# A nanobody against a Chloroflexota antibiotic biosynthesis monooxygenase

The surface covered by the binder was mostly helical, bordered by strand and loop residues, and mixed aromatic side chains with polar and charged ones. It belonged to an antibiotic biosynthesis monooxygenase from Chloroflexota, and the binder was a 125-residue nanobody. All structures were computer models, and every effect on binding was predicted from them, not measured.

Target sequence: MVIAVGSRTVSPGRETEWEALWVQMVELARAQPGFRSARLLRSKEHNGKYTVLSEWESERAWDRYYALPAMQELTRRSFALFTAAPVQEWHVVVSDVRADS

Starting nanobody: QVQLVETGGGLVQTGGSLRLSCKASGRGFSNYIMGWFRQAPGKERDFVAKIYRSGGVTTYADSVKGRFTISRDNASNMVYLLMNNLKPEDTAVYYCAAAFWYLGTLEYPGDVEYWGQGTQVTVSS

Folding the sequences together gives this model.
């Protein structure tokens, strides 16, 4: 289990376009072996800044997803919306505390 | 800002093996899809192999499938090309290549963001 944490900085006025593309990216991810979950976060403090969170069984599973031709096309379209280079780092969970159900 | 330096080229006989190495310097090696291209005399640079960030996903040109293996070590910023069962048509200058991970393509010379200086591989009959 690994977690991808990514930063995306979107051009002013193009936030809805980015959010729509992200929905299409996640639809592809849901069909892939090793996908577990994903969230898109929009910063309340910095306009146009987003955090992408996704959980995968392995980095290799994410790379296979990312290599899909349909995903490559969505990635190319989304890159035009960014004002800064996308960043992504892999994390392992060292503490996972949940509220009592 | 990535600089790439290839080593390991040389003269080898048909059927032989050779391992090329590429040392990457600069920031963020793990942010790049890495690959190898080759250029035979009088020809364009042709795709050989690429490897995604984790090292578990690879793509090869049809002419080298089953003979060549690309690998990477993100801890040491190294990319390797193990070439087995070499043939005279593999004779070329081999170039290490990099493209930013988000762009996703490293199959044509126009996709390449950074090139190495190249290393000569000569396969004699």
């Amino acid at each position: 289990m690994v977690i991808a944490v990514g930063s995306r900085t979107v051009s002013p006025g193009r936030e809805t376009e980015w959010e729509a593309l992200w929905v299409q990216m996640v639809e592809l991810a849901r069909a892939q072996p090793g996908f577990r979950s994903a969230r898109l976060l929009r910063s309340k403090e910095h306009n146009g800044k987003y955090t992408v969170l996704s959980e995968w069984e392995s980095e290799r599973a994410w790379d296979r997803y990312y290599a899909l031709p349909a995903m490559q096309e969505l990635t190319r379209r989304s890159f035009a919306l960014f004002t800064a280079a996308p960043v992504q780092e892999w994390h392992v969970v060292v503490s996972d505390v949940r509220a009592d159900s | 800002q990535v600089q790439l330096v290839e080593t390991g080229g040389g003269l080898v006989q048909t059927g032989g093996s050779l391992r090329l190495s590429c040392k990457a310097s600069g920031r963020g090696f793990s942010n790049y899809i890495m690959g190898w291209f080759r250029q035979a005399p009088g020809k364009e640079r042709d795709f050989v192999a690429k490897i995604y960030r984790s090292g578990g996903v690879t793509t090869y040109a049809d002419s080298v499938k089953g003979r060549f293996t690309i690998s990477r070590d993100n801890a040491s910023n190294m990319v390797y090309l193990l070439m087995n069962n070499l043939k005279p048509e593999d004779t070329a200058v081999y170039y290490c290549a990099a493209a930013f991970w988000y762009l996703g393509t490293l199959e044509y010379p126009g996709d390449v963001e950074y090139w190495g200086q190249g290393t000569q591989v000569t396969v004699s009959s």

Residues were numbered sequentially along each chain, without an antibody numbering scheme. In the binder's CDR2 loop, Y52 lay against target D63 and A67, and V57 against target D63 and R64. Binder R53 hydrogen-bonded to the backbone of target Q88, while binder S54 touched target E59 and bonded to D63 through its backbone and side chain.

In CDR3, F100 rested on target P86, W101 on target W62, Y66, P86 and Q88, and L103 on target F79. Binder Y102 sat among target T75, F79, F82 and P86, hydrogen-bonding to target S78 and, through its backbone, to target Y66.

Each step applied one or two swaps to the incumbent, the best design so far.

## Step 1: positions 53 and 102

Bearing R to P at position 53 and Y to R at position 102, the binder was predicted to bind far less strongly. No reliable pose emerged. Proline removed the side chain that had reached target Q88, and arginine put a charge where a ring had met target F79 and F82. Either could have been responsible, and neither was kept.

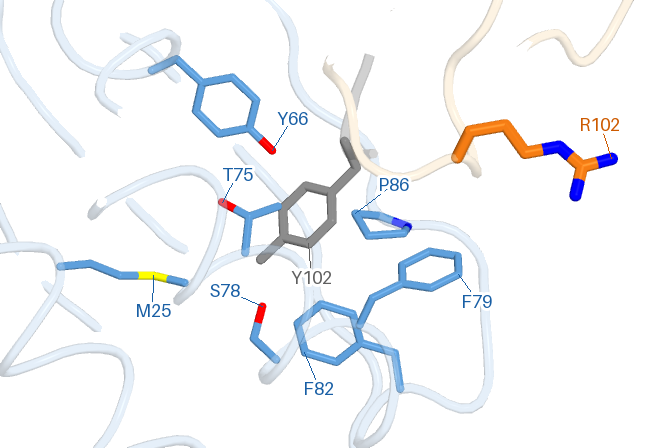
Y to R at position 102, overlaid on the earlier pose, with the old side chain gray, the new one orange, and target residues including S78, F79 and F82 blue. These views use one predicted model apiece and draw its polar contacts as dashes; the description keeps to bonds found in a majority of the models.

## Step 2: positions 105 and 108

As a result of T to G at position 105 and Y to E at position 108, predicted affinity rose. Binder T105 had only grazed target Q72, and neither new residue made lasting contact. The backbone of binder Y102 gained a hydrogen bond to target T75, suggesting that CDR3 had settled differently. The pair was carried forward, with the individual contributions unresolved.

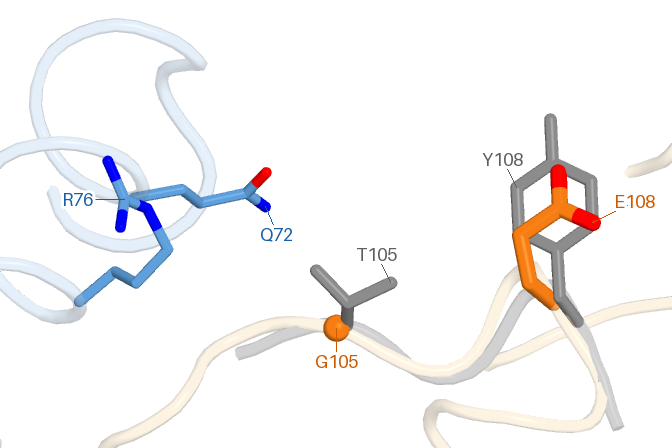
T to G at position 105 and Y to E at position 108, with target Q72 and R76.

## Step 3: position 103

The binder bearing L to G at position 103 was expected to stick less well than the incumbent. Leucine had covered target F79, whereas glycine merely brushed target Y66. Binder Y52 and W101 gained contacts with that tyrosine, but binder F100 left target P86, and CDR3 lost backbone bonds to target T75 and Q72. These losses apparently outweighed the gains, and the swap was set aside.

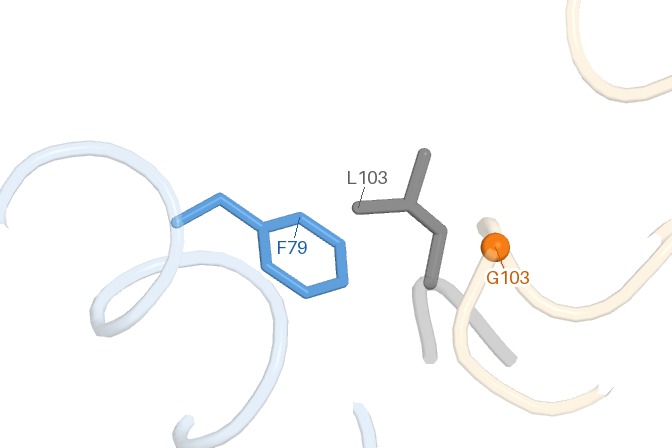
L to G at position 103, with target F79.

## Step 4: position 99

When A to R was made at position 99, predicted binding went up. Neither residue held a stable contact with the target. Binder W101 gained packing against target V87, while binder G104 lost its backbone bond to target Q72. The benefit may have come indirectly through loop shape, though the contacts did not establish this. R99 joined the incumbent.

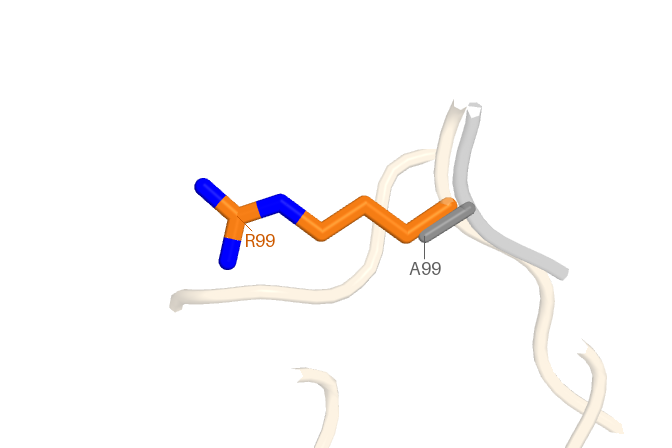
A to R at position 99, with no target residue near enough to draw.

## Step 5: positions 52 and 102

The variant with Y to F at position 52 and Y to W at position 102 was logged as likely far looser than the incumbent. The new rings kept the old packing partners, but position 52 lost its hydrogen bond to target Q72, and position 102 lost those to target Y66, T75 and S78. Binder W101 also slipped off target P86 and V87. Gains elsewhere, including a salt bridge from binder R53 to target D63, seemingly could not compensate. The pair was dropped.

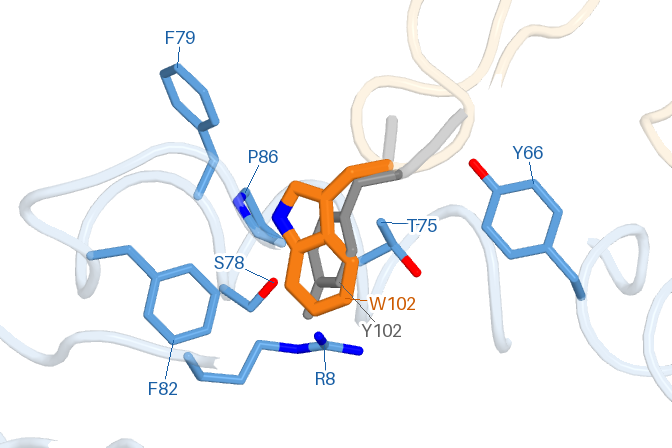
Y to W at position 102, with target Y66, T75, S78 and F79.

## Step 6: positions 103 and 110

L to G at position 103 and G to S at position 110 were evaluated together, and the binder was predicted to bind more strongly than the incumbent. Leucine's contact with target F79 gave way to backbone hydrogen bonds from binder G103 and G104 to target T75. Binder Y102 gave up its own bond to that threonine and its contact with target R8. Position 110 had no persistent contact before or after.

Glycine's flexibility may have let the backbone approach the helix. However, the same swap had lowered predicted binding in step 3, so its effect probably depended on binder S110, R99 or both. G103 and S110 were carried forward.

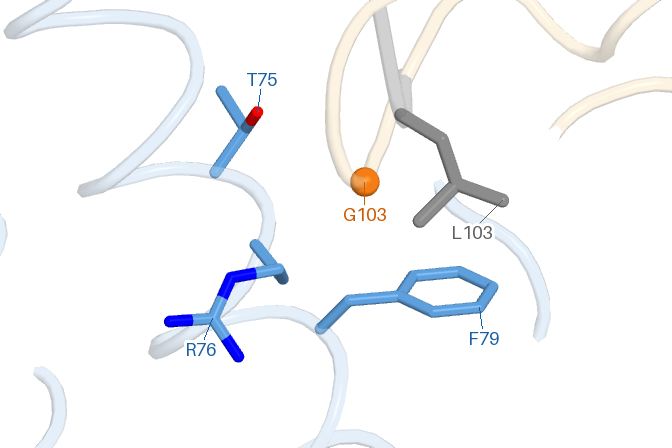
L to G at position 103, with target T75, R76 and F79.

## Step 7: position 52

Bearing Y to R at position 52, the binder was modelled as binding far less strongly. Arginine still touched target A67 but lost tyrosine's packing on D63 and hydrogen bond to Q72. No salt bridge appeared despite the nearby aspartate, suggesting that a flat ring suited this spot better than a flexible cation. The incumbent stood.

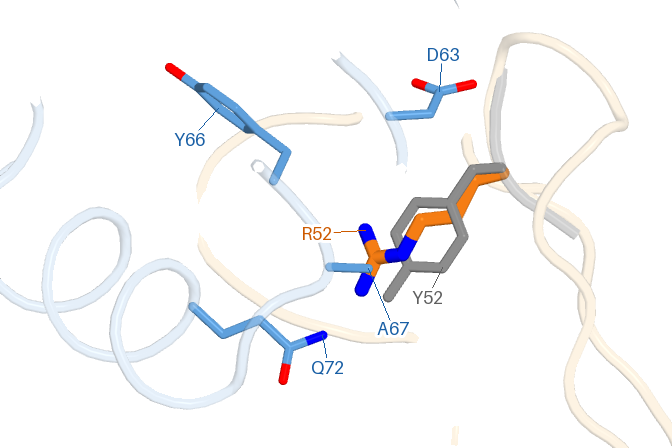
Y to R at position 52, with target D63, Y66, A67 and Q72.

## Step 8: positions 54 and 101

As a result of S to N at position 54 and W to Y at position 101, computed affinity fell sharply. The variant could not be placed with confidence, so its contacts were unknown. The swaps enlarged the residue bonded to target D63 and shrank the ring lying against target W62 and Y66. Both were discarded.

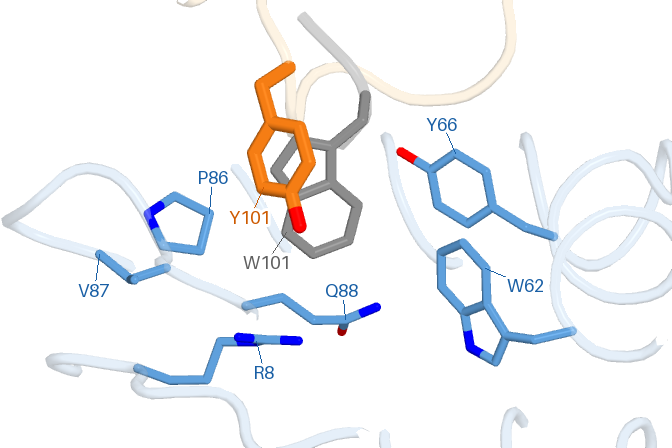
W to Y at position 101, with target W62, Y66, P86 and Q88.

## Step 9: positions 53 and 54

The binder bearing R to Y at position 53 and S to H at position 54 was predicted to stick far worse than the incumbent. Binder R53 had by then only skimmed the surface, whereas tyrosine lay against target W62, D63 and Y66. Histidine kept the bonds to target D63 and also reached W62 and W90.

Binder G55 and G56 gained backbone bonds too, although G104 lost its bond to target T75. The richer CDR2 contacts left so large a decline unexplained, and the pair was rejected.

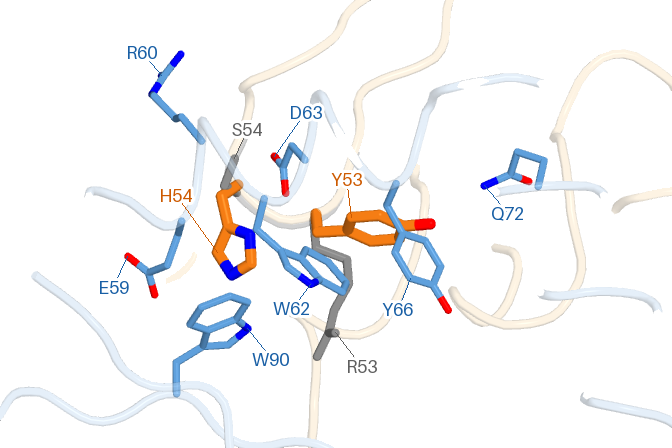
R to Y at position 53 and S to H at position 54, with target W62, D63, Y66 and W90.

## Step 10: position 101

When W to H was made at position 101, predicted binding went down steeply. Histidine retained target Q88 and made a backbone bond to Y66, but lost tryptophan's packing against target W62, Y66 and P86. Next door, binder Y102 lost target S78 and F82. The smaller, more polar ring probably could neither fill the site nor support its neighbor. Tryptophan stayed.

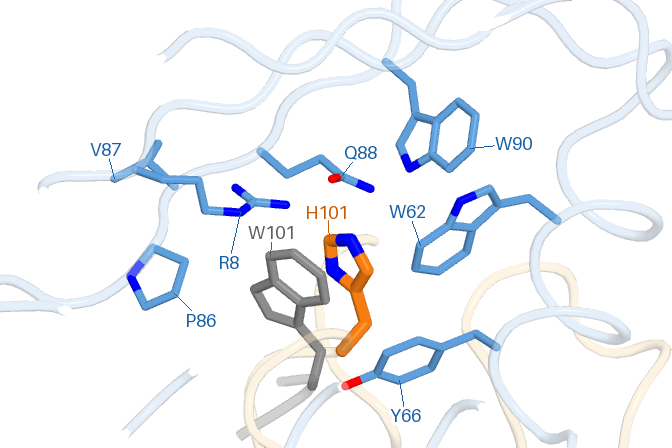
W to H at position 101, with target W62, Y66, P86 and Q88.

## Step 11: positions 101 and 102

For W to D at position 101 with Y to F at position 102, the logged prediction was far looser binding than the incumbent's. Modelling gave no trustworthy placement. Aspartate brought charge to a largely nonpolar site, and phenylalanine lacked the hydroxyl that had bonded to target S78. Their effects could not be separated, and neither was adopted.

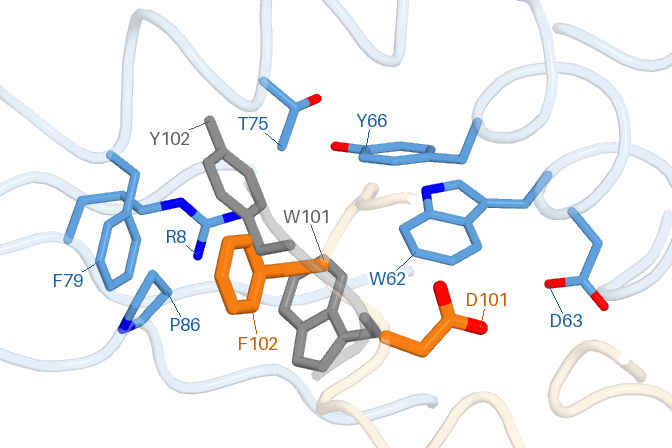
W to D at position 101 and Y to F at position 102, with target W62, Y66, F79 and P86.

## Step 12: position 102

Y to H at position 102 was evaluated, and predicted binding was far weaker than the incumbent's. Tyrosine had nestled among target Y66, T75, F79, F82 and P86 while bonding to S78. The variant's pose was too uncertain to read, but histidine plausibly offered too little reach and nonpolar surface. Tyrosine was retained.

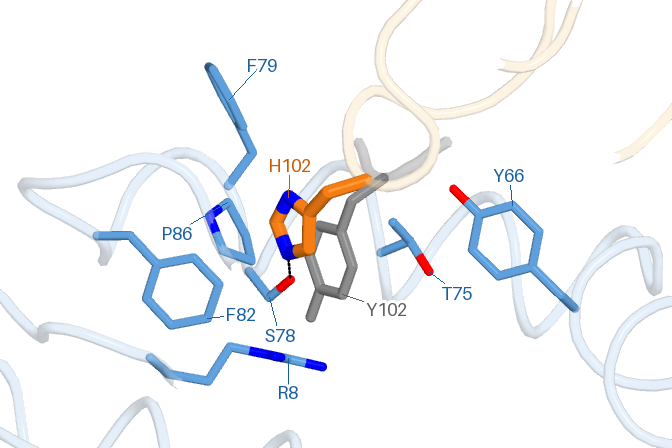
Y to H at position 102, with target S78, F79, F82 and P86.

## Step 13: position 52

Bearing Y to H at position 52, the binder was predicted to bind with about unchanged strength. Histidine preserved the packing on target D63 and A67. Tyrosine's hydrogen bond to target Q72 disappeared, but binder K50 picked up that partner. A smaller ring therefore seemed adequate, perhaps helped by the lysine. With no clear gain, the incumbent remained.

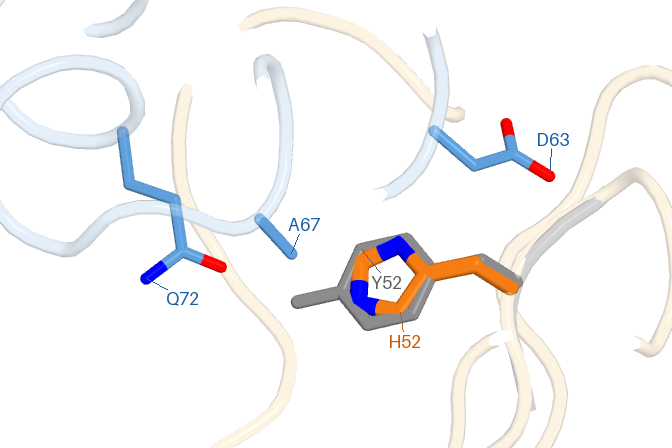
Y to H at position 52, with target D63, A67 and Q72.

## Step 14: position 54

As a result of S to N at position 54, much predicted affinity was lost. Like serine, asparagine touched target E59 and bonded to D63 through its backbone and side chain, so the contacts did not explain the drop. The bulkier amide may have fitted only with strain. Serine stayed.

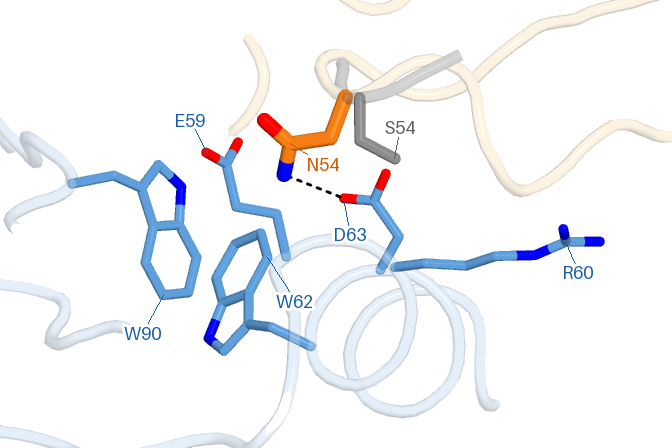
S to N at position 54, with target E59, W62 and D63.

## Step 15: positions 52 and 101

The binder bearing Y to H at position 52 and W to M at position 101 was expected to stick far worse than the incumbent. No dependable pose was found. Since the histidine alone had been roughly neutral, suspicion fell on methionine, which was hydrophobic but lacked a broad ring to lay against target W62 and Y66. The pair was dropped.

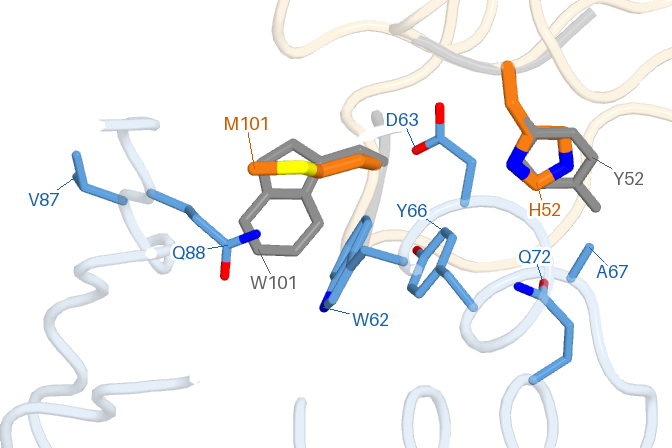
Y to H at position 52 and W to M at position 101, with target W62, D63, Y66 and A67.

## Step 16: position 104

When G to A was made at position 104, modelled binding went down. Glycine's backbone bond to target T75 vanished, and alanine made only glancing contact with target Q72, while binder G103 gained a bond to target Y66. Even a methyl group may have disfavored the backbone shape that glycine allowed. The swap was not kept.

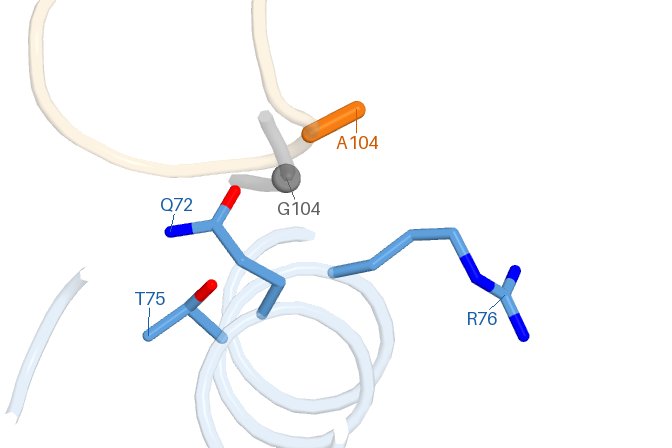
G to A at position 104, with target Q72, T75 and R76.

## Step 17: position 100

The variant with F to R at position 100 was logged as likely far looser than the incumbent. Phenylalanine had covered target A85 and P86, whereas arginine found no lasting partner. Binder W101 also lost target P86, and bonds to target Q72 and T75 from binder Y52 and G104, respectively, disappeared. New salt bridges from binder R53 to target E59 and D63 apparently could not make up for these losses. Phenylalanine stayed.

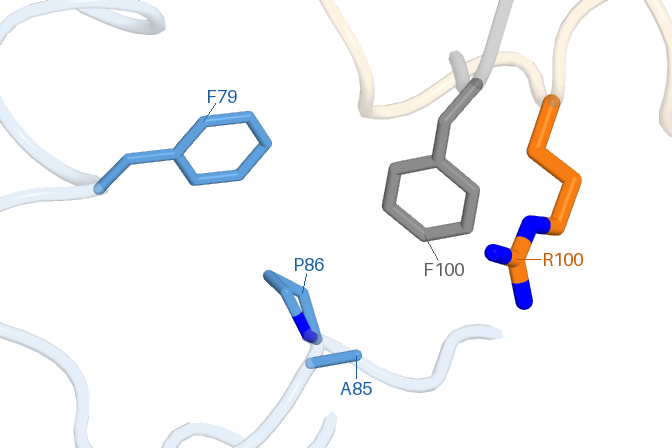
F to R at position 100, with target F79, A85 and P86.

## Step 18: position 54

S to G at position 54 was evaluated, and the binder was computed to bind far more weakly than the incumbent. The backbone bond to target D63 survived, but the side-chain bond and the contact with target E59 did not. Binder Y52 and G104 also lost their hydrogen bonds. Together with step 14, this suggested a need for both serine's hydroxyl and its small size. The swap was discarded.

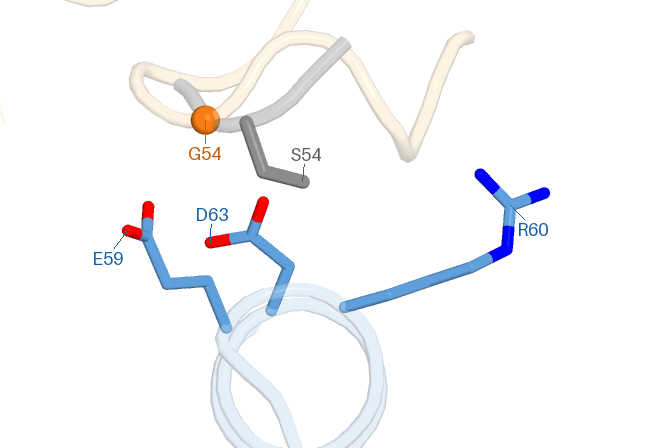
S to G at position 54, with target E59, R60 and D63.

## Step 19: positions 52 and 104

Bearing Y to H at position 52 and G to L at position 104, the binder was predicted to bind far less strongly. Histidine kept only target A67. Leucine lay against target Q72 and R76 but forfeited the backbone bond to T75, and binder W101 lost target P86. Steps 13 and 16 made leucine the likelier cause, though it was never tested alone. The incumbent was unchanged.

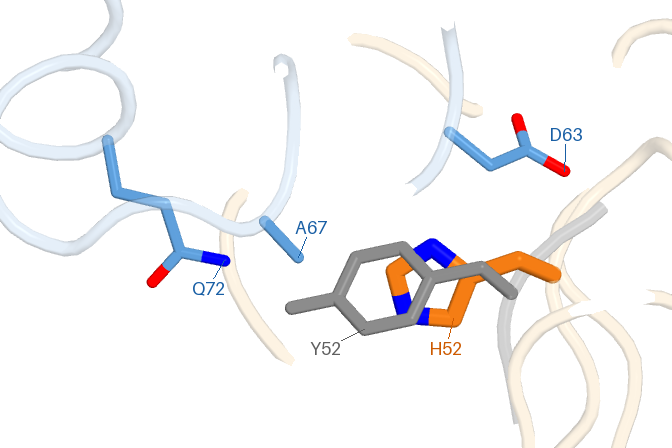
Y to H at position 52, with target D63, A67 and Q72.

## The resulting design

The best design came from step 6. It carried T to G at position 105, Y to E at position 108, A to R at position 99, L to G at position 103 and G to S at position 110. It was predicted to bind far better than the starting nanobody, with a confidently modelled interface.

Final sequence: QVQLVETGGGLVQTGGSLRLSCKASGRGFSNYIMGWFRQAPGKERDFVAKIYRSGGVTTYADSVKGRFTISRDNASNMVYLLMNNLKPEDTAVYYCAARFWYGGGLEEPSDVEYWGQGTQVTVSS

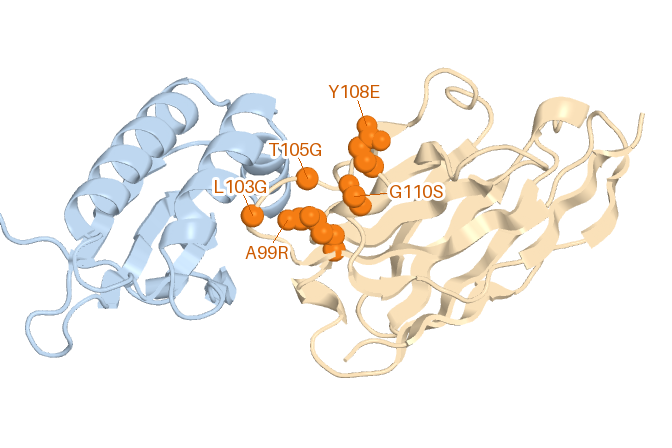
The whole final complex, with the target pale blue, the binder pale orange, and side chains that differ from the start as orange spheres.

## What the target wanted from a binder

The predictions favored an aromatic core in CDR3: F100 over target A85 and P86, the broad ring of W101 against target W62, Y66, P86 and Q88, and Y102 beside target F79 and F82 with its hydroxyl bonded to S78. Next came glycines at binder positions 103 and 104, offering their backbones to target T75, although G103 was favored only in the design that also held R99 and S110.

In CDR2, they favored a small serine at position 54 bonded to target D63, and a ring at position 52, tyrosine or histidine, over target D63 and A67. Binder V57 also contacted this helix but was never varied.

The models argued against arginine at positions 52 and 100, smaller residues at 101 and 102, added bulk at 104, and either enlarging or removing the side chain at 54. Extra contacts and salt bridges were unreliable signs of progress. Every predicted gain left the binder's contacting aromatics and S54 in place and changed the CDR3 residues around the aromatic core.